# Changing a minibinder against a MarR family regulator, one residue at a time

The target was a MarR family transcriptional regulator.

Target sequence: MEEEQSTAAFMAAVERVQESASQALTATGAAILLSVYLNIAADSRSIANRLGLAHALILREITALSPRFVRVKKRDARTQRSFLEATEEGRTLAAASQRI

Starting binder, the first template: MAASEAELRAEARRLVREFFRAFGPAKARQLTITFGLIKANYRQGRERVARRDLRRAERKARRLPPRQRRVIYRFIRLARRWFAFFDRLRRRQ

The two are predicted to dock like this:
């Protein structure tokens, strides 16, 4: 039961965000946006670990999300980590997924 | 015969239980999310991305103990069955 509850809720929210954005977001992009919005993780390496995906893929998806849904606050050149925040449009989209 | 959506969902639920049994809660949540995203990306038409992520999972599994490795291979086989399911849906359009 509990092994499914928070994870299932996260994936359902990902699907709601993706559907609300129509063709503007991939499933991975929606998951990145939600991770930032829900304060689960705010940097590209931590997000990659949470989602179980390659860091390079996450960086590519961040480029596609920016500047419309997320903003890169800073980048650490040594670690290649990008630190993110949601934009106003991104927060609006993510907040809508939480009410359903 | 081709698997139904209901059969695939039932196997996914069993696979999630296997993740928790073999890997513990934190890793099981990660694996569940990874599989969900692979499926969702393929459904959305991002087939190359989905298959690349599966190959990454398979490469990482080679270093695991046999029991954990077998669970990951079940994950990979289930993902391919989902891909075939989505391919069939597209052809019916």
């Amino acid at each position: 039961m509990e092994e499914e509850q928070s994870t299932a809720a996260f994936m359902a929210a990902v699907e709601r965000v993706q559907e609300s954005a129509s063709q503007a977001l991939t499933a991975t992009g929606a998951a990145i946006l939600l991770s930032v919005y829900l304060n689960i993780a705010a940097d590209s390496r931590s997000i990659a670990n949470r989602l179980g995906l390659a860091h390079a893929l996450i960086l590519r998806e961040i480029t596609a999300l920016s500047p419309r849904f997320v903003r890169v606050k800073k980048r650490d050149a040594r670690t290649q980590r990008s630190f993110l925040e949601a934009t106003e449009e991104g927060r609006t989209l993510a907040a809508a997924s939480q009410r359903i | 015969m081709a698997a139904s959506e209901a059969e695939l969902r039932a196997e996914a639920r069993r696979l999630v239980r296997e993740f928790f049994r073999a890997f513990g809660p934190a890793k099981a949540r990660q694996l569940t999310i990874t599989f969900g995203l692979i499926k969702a990306n393929y459904r959305q038409g991002r087939e190359r991305v989905a298959r690349r992520d599966l190959r990454r999972a398979e490469r990482k599994a080679r270093r695991l103990p046999p029991r954990q490795r077998r669970v990951i291979y079940r994950f990979i086989r289930l993902a391919r069955r989902w891909f075939a399911f989505f391919d069939r849906l597209r052809r019916r359009q």

All structures and effects on binding described here came from a prediction model, and none was measured in a lab.

## Trial 1: N41F

Asn41, on the binder's second helix, hydrogen-bonded to the target's Thr28. The binder with N41F was predicted to underperform the template by a wide margin. It could not be placed reliably on the target, so there were no new contacts to read. Phenylalanine cannot make that hydrogen bond, and its ring may also have been too bulky. Asn41 stayed.

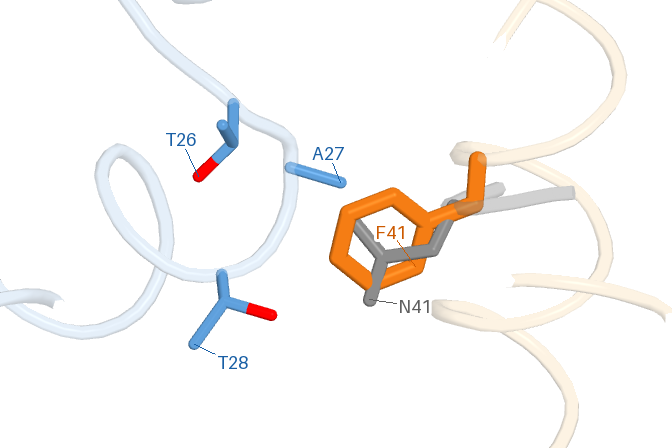
N41F beside target Thr26, Ala27 and Thr28, with the old side chain gray, the new one orange and target residues blue. Dashes in these pictures mark polar contacts in a single prediction; the description keeps to bonds found in a majority of the models.

## Trial 2: N41V

The same asparagine, partner of target Thr28, became valine. Introducing N41V gave a steep decline in predicted binding. Val41 found no lasting contact, binder Ile33 lost target Thr7, and binder Leu37 lost target Ala31 and Leu51. Since a small nonpolar residue fared as badly as a large one, the missing polar amide was a likelier cause than size. The change was dropped.

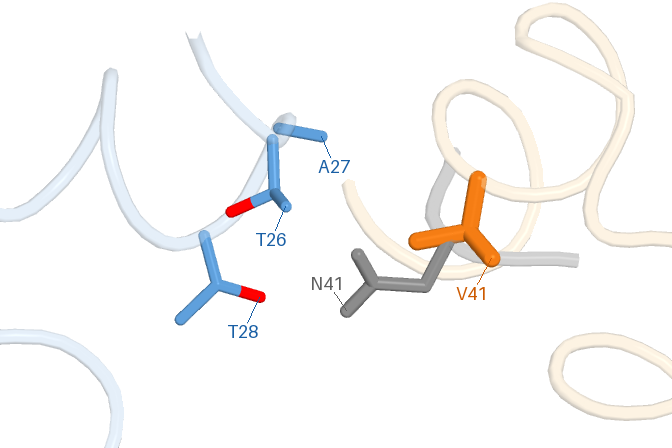
N41V with target Thr26, Ala27 and Thr28.

## Trial 3: R43L

Arg43, also on helix 2, only grazed the target's Glu15. With R43L, the model pointed to a poorer binder than the template. Leu43 did not engage the target, binder Asn41 lost its bond to target Thr28, and binder Gln44 let go of target Thr26 and Ala27. The arginine may have steadied this end of the helix through a loose attraction to the glutamate, and it was retained.

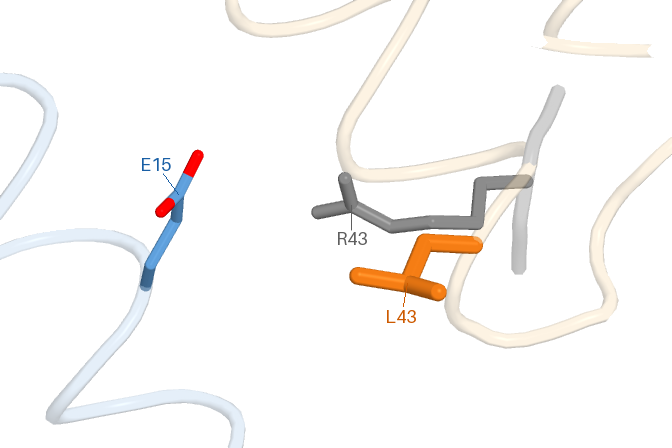
R43L with target Glu15.

## Trial 4: F20E

Phe20, on the binder's first helix, rested against target Glu3. The binder with F20E fell short of the template in the prediction and was set aside. Glu20 held no stable contact, and the salt bridge from binder Arg46 to target Glu61 disappeared, as did the hydrogen bond from binder Arg56 to target Gly52. Binder Asn41 switched from target Thr28 to the Ala27 backbone. Losing the ring probably cost packing, and a negative charge would be unwelcome beside this acidic stretch.

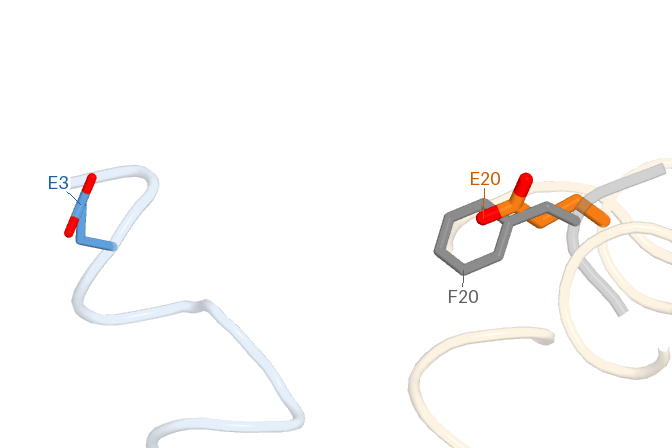
F20E with target Glu3.

## Trial 5: A40Y

Ala40, on helix 2, lay just within reach of target Ala27. Putting in A40Y brought a decline in computed binding, so alanine stayed. Tyr40 did gain contacts, leaning on target Met11 and Glu15 and hydrogen-bonding to the latter. Elsewhere, binder Thr34 and Asn41 gained bonds to the target backbone, while binder Gln30 and Arg56 lost their holds on target Gly52. Making room for the ring may have shifted the binder into a poorer fit.

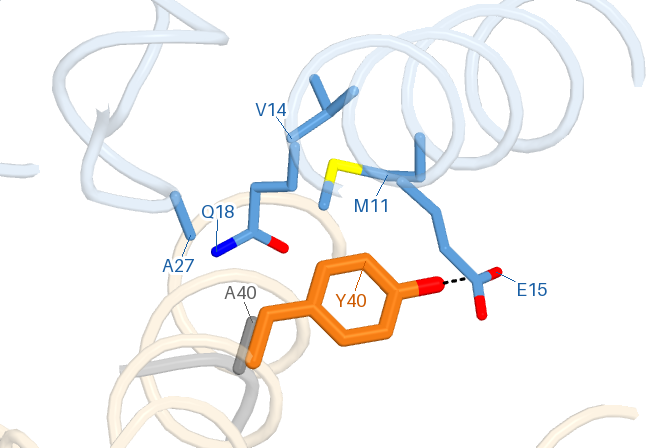
A40Y with target Met11, Val14, Glu15, Gln18 and Ala27.

## Trial 6: L37G

Leu37 reached from helix 2 into a hydrophobic patch formed by target Met11, Ala27, Ala31 and Leu51. L37G made for a far poorer predicted binder than the template and was discarded. The model found no trustworthy arrangement for the complex. Glycine presumably left the patch unfilled, and its flexibility could also have weakened the helix that carried much of the interface.

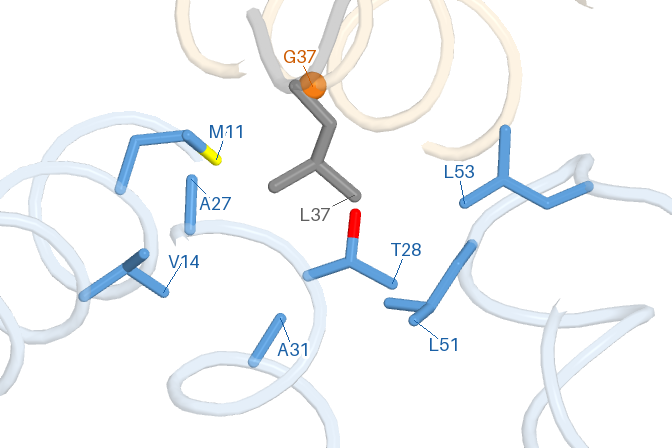
L37G laid onto the template's pose, with target Met11, Ala27, Ala31, Leu51 and their neighbours.

## Trial 7: R46N

Arg46, in the loop after helix 2, lay against target Thr26, hydrogen-bonded to it and formed a salt bridge with target Glu61. The binder with R46N roughly matched the template in predicted binding. Asn46 merely brushed Thr26, while binder Asn41 gained a bond to the backbone of target Ala27. The salt bridge was perhaps worth little, as often happens where water competes for the charges. The template was unchanged.

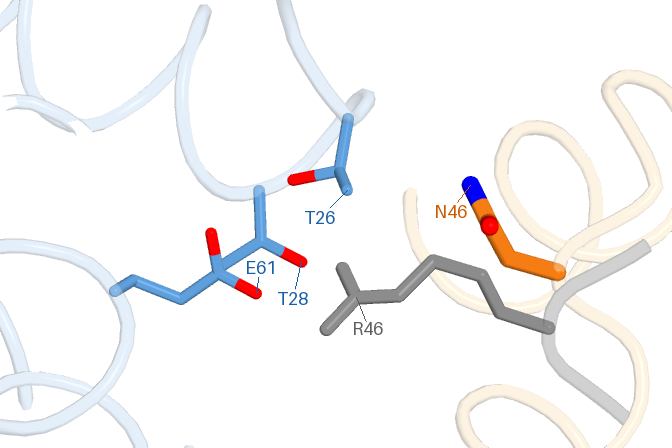
R46N with target Thr26, Thr28 and Glu61.

## Trial 8: F20N

Binder Phe20, which sat against target Glu3, became a small neutral amide. Introducing F20N lowered the expected binding. Asn20 touched and hydrogen-bonded to target Glu4, but binder Arg46 and Arg56 again lost their links to target Glu61 and Gly52. Charge repulsion could not explain this result, which suggested that the missing ring mattered in its own right. Phe20 stayed.

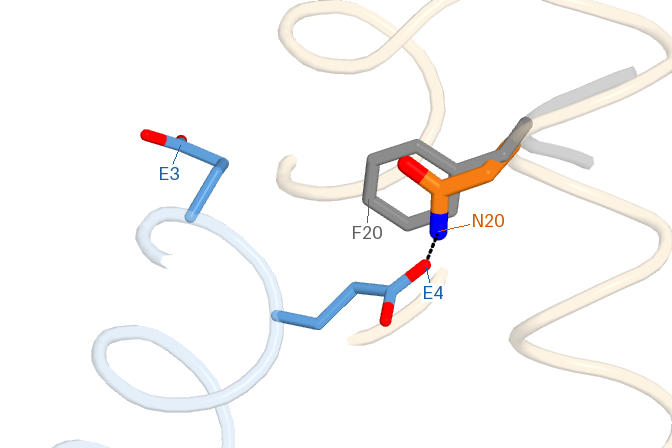
F20N with target Glu3 and Glu4.

## Trial 9: Q44E

Gln44, near the end of helix 2, contacted target Gln18 and Thr26, with hydrogen bonds to Gln18 and to the backbone of target Leu25 and Ala27. With Q44E, the prediction was a better binder than the template.

Glu44 kept the bonds to Gln18 and Ala27 and the contact with Thr26, but gave up the Leu25 bond. Binder Leu37 also reached target Leu53. Ala27 sits at the start of a target helix, where free backbone NH groups and the helix dipole tend to favor a carboxylate, which may explain the gain. This design became the template.

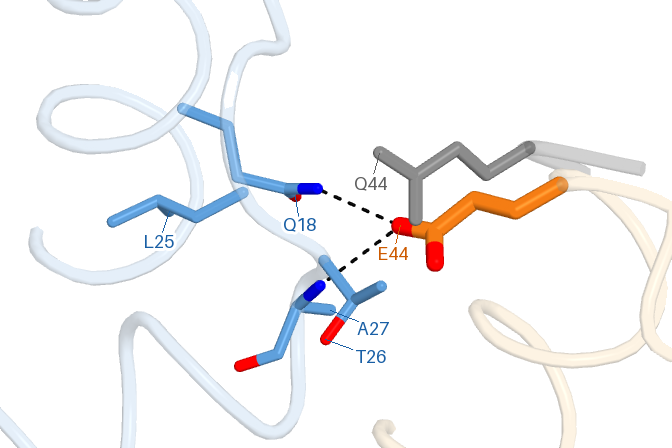
Q44E with target Gln18, Leu25, Thr26 and Ala27.

## Trial 10: F20V

In the new template, Phe20 lay across target Glu3 and Glu4. The binder with F20V was modelled as underperforming the template and was not kept. Val20 made no persistent contact, binder Gln30 came away from target Gly52, and binder Ile33 from target Leu51. Being hydrophobic was apparently not enough here, probably because valine lacks the ring's reach and broad face.

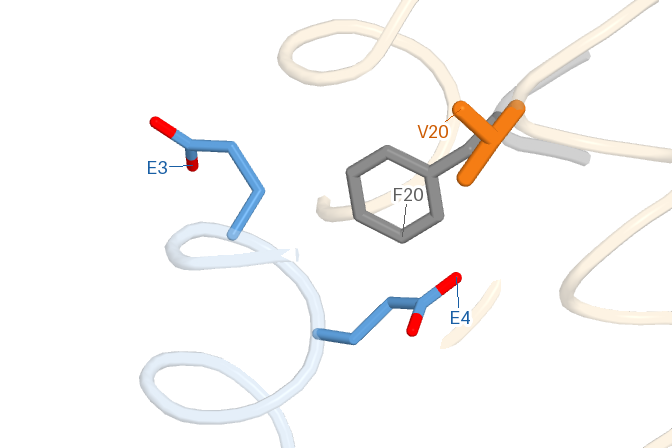
F20V with target Glu3 and Glu4.

## Trial 11: G24P

Gly24 sat in the loop between the binder's first two helices, with no regular target contact. Introducing G24P improved predicted binding. Pro24 did not engage the target either, although binder Val16 regained target Glu4 and binder Arg56 slipped off target Ala54. These small shifts hardly explained the gain. Proline restricts the backbone, so it may have stiffened the turn in a suitable shape. G24P joined Q44E in the template.

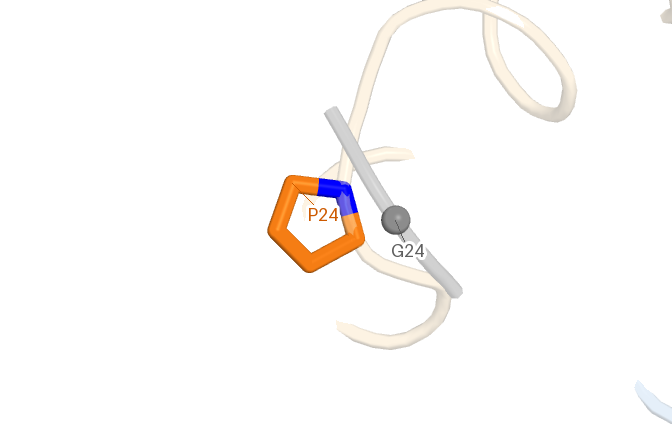
G24P, with no target residue near enough to draw.

## Trial 12: R81A

Arg81, on the binder's fourth helix, had no lasting partner on the target. R81A left the binder about on par with the template in the model. Ala81 had no partner either, and the interface was unaltered, as would be expected away from the binding face. The change was not carried forward.

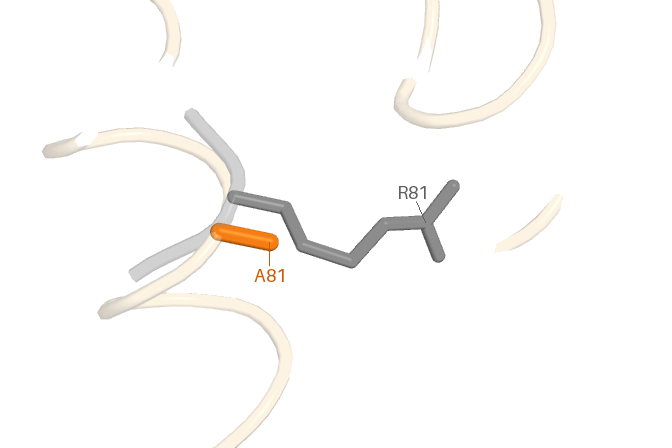
R81A, with no target residue close enough to show.

## Trial 13: M1G

Met1, at the binder's N-terminus, had no settled contact with the target. The binder with M1G was computed to be about level with the template. Gly1 likewise stayed clear, and although binder Arg56 regained target Ala54, that brought no evident benefit. The terminus probably contributed little, and Met1 remained.

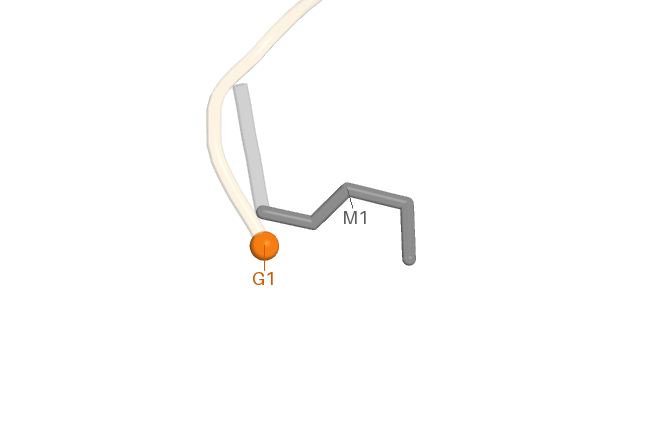
M1G, with no target residue within drawing range.

## Trial 14: T34S

Thr34, on helix 2, hydrogen-bonded to the backbone of target Leu51 and sat against target Gly52. Introducing T34S produced no real shift in predicted binding. Ser34 still met Gly52 and bonded to Leu51 backbone to backbone, so threonine's extra methyl group seemed dispensable. The template kept Thr34.

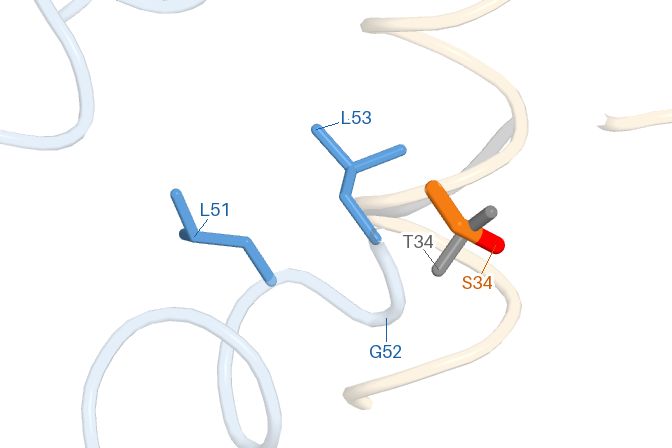
T34S with target Leu51, Gly52 and Leu53.

## Trial 15: A40W

Binder Ala40, in slight contact with target Ala27, became tryptophan. With A40W, the expected result was a poorer binder than the template. Trp40 spread over target Met11, Val14, Glu15 and Ala27 with no losses elsewhere, so the contacts did not explain the decline. Taken with the tyrosine result, it suggested that a large ring fitted here only at some cost. Ala40 stayed.

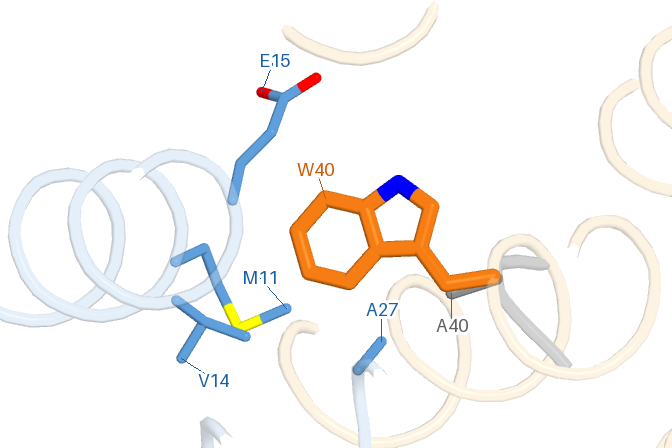
A40W with target Met11, Val14, Glu15 and Ala27.

## Trial 16: F20Y

This change added a hydroxyl to binder Phe20, whose ring rested on target Glu3 and Glu4. The binder with F20Y was predicted to match the template. Tyr20 preserved both contacts and added a hydrogen bond to target Thr7. That supported the idea that the ring was what counted, with the new bond perhaps only repaying the cost of taking the hydroxyl out of water. The template kept phenylalanine.

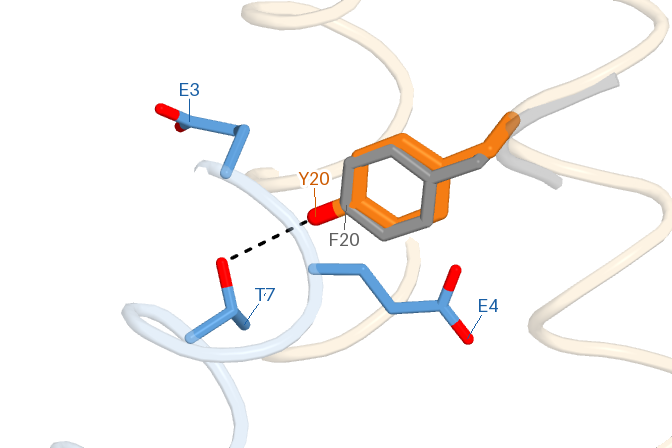
F20Y with target Glu3, Glu4 and Thr7.

## Trial 17: D53S

The binder's Asp53, on helix 3, lightly touched the target's Leu53 and Leu57. Introducing D53S gave an improvement in modelled binding. Ser53 touched those leucines just as lightly, but binder Arg46 recovered its hydrogen bond to target Thr26, and binder Arg56 settled on target Ala54. A small neutral residue was probably easier to hold beside nonpolar side chains than a carboxylate. The change entered the template.

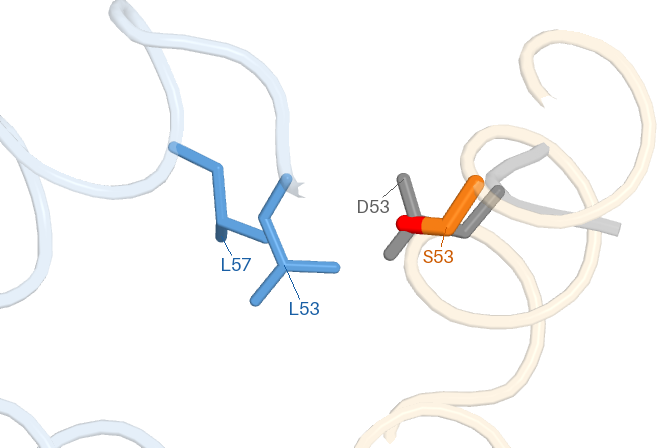
D53S with target Leu53 and Leu57.

## Trial 18: T34L

Binder Thr34, which bonded to the backbone of target Leu51 and contacted target Gly52, became leucine. T34L gave a binder predicted to be on par with the template. Leu34 lost the hydrogen bond but lay against target Gly52 and Leu53, while binder Leu37 lost its own contact with Leu53. The gains and losses may simply have cancelled. The change was not adopted.

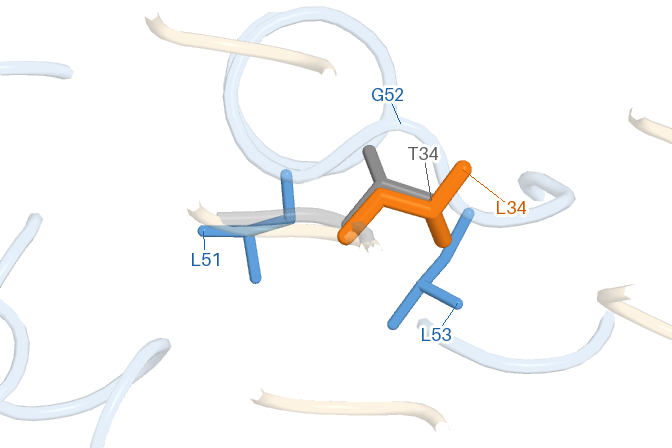
T34L with target Leu51, Gly52 and Leu53.

## The resulting design

The best design combined Q44E, G24P and D53S. It was predicted to bind far better than the starting binder, and its interface was modelled with confidence.

Final sequence: MAASEAELRAEARRLVREFFRAFPPAKARQLTITFGLIKANYREGRERVARRSLRRAERKARRLPPRQRRVIYRFIRLARRWFAFFDRLRRRQ

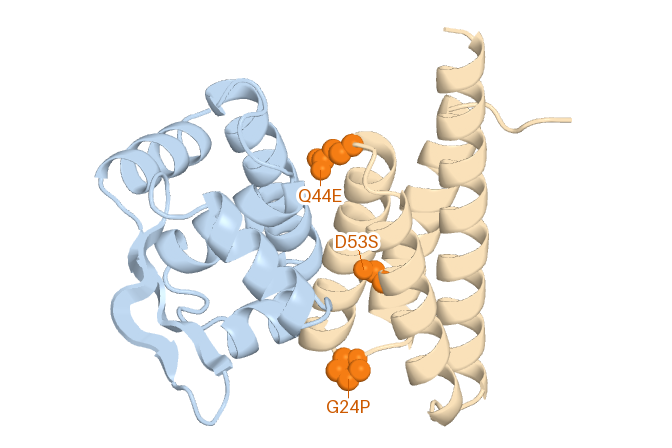
The final complex, with the target pale blue, the binder pale orange and the side chains that differ from the start as orange spheres.

## What this target wants from a binder

The predictions favored an interface built on binder helix 2. Ile33 and Leu37 covered the hydrophobic surface around target Met11 and Leu51, and removing the Leu37 side chain was very costly. Beside them, the model preferred polar partners: Asn41 for target Thr28, and Glu44 for target Gln18 and the Ala27 backbone.

Around that core, it favored an aromatic ring at binder position 20, proline in the turn at 24, arginine over leucine at 43, and serine over aspartate at 53. Binder positions 1, 34, 46 and 81 tolerated the changes tried.

The choices to avoid, by these predictions, were glycine at binder position 37, nonpolar residues at 41, loss of the ring at 20, and large aromatics at 40, where alanine did better despite touching much less of the target.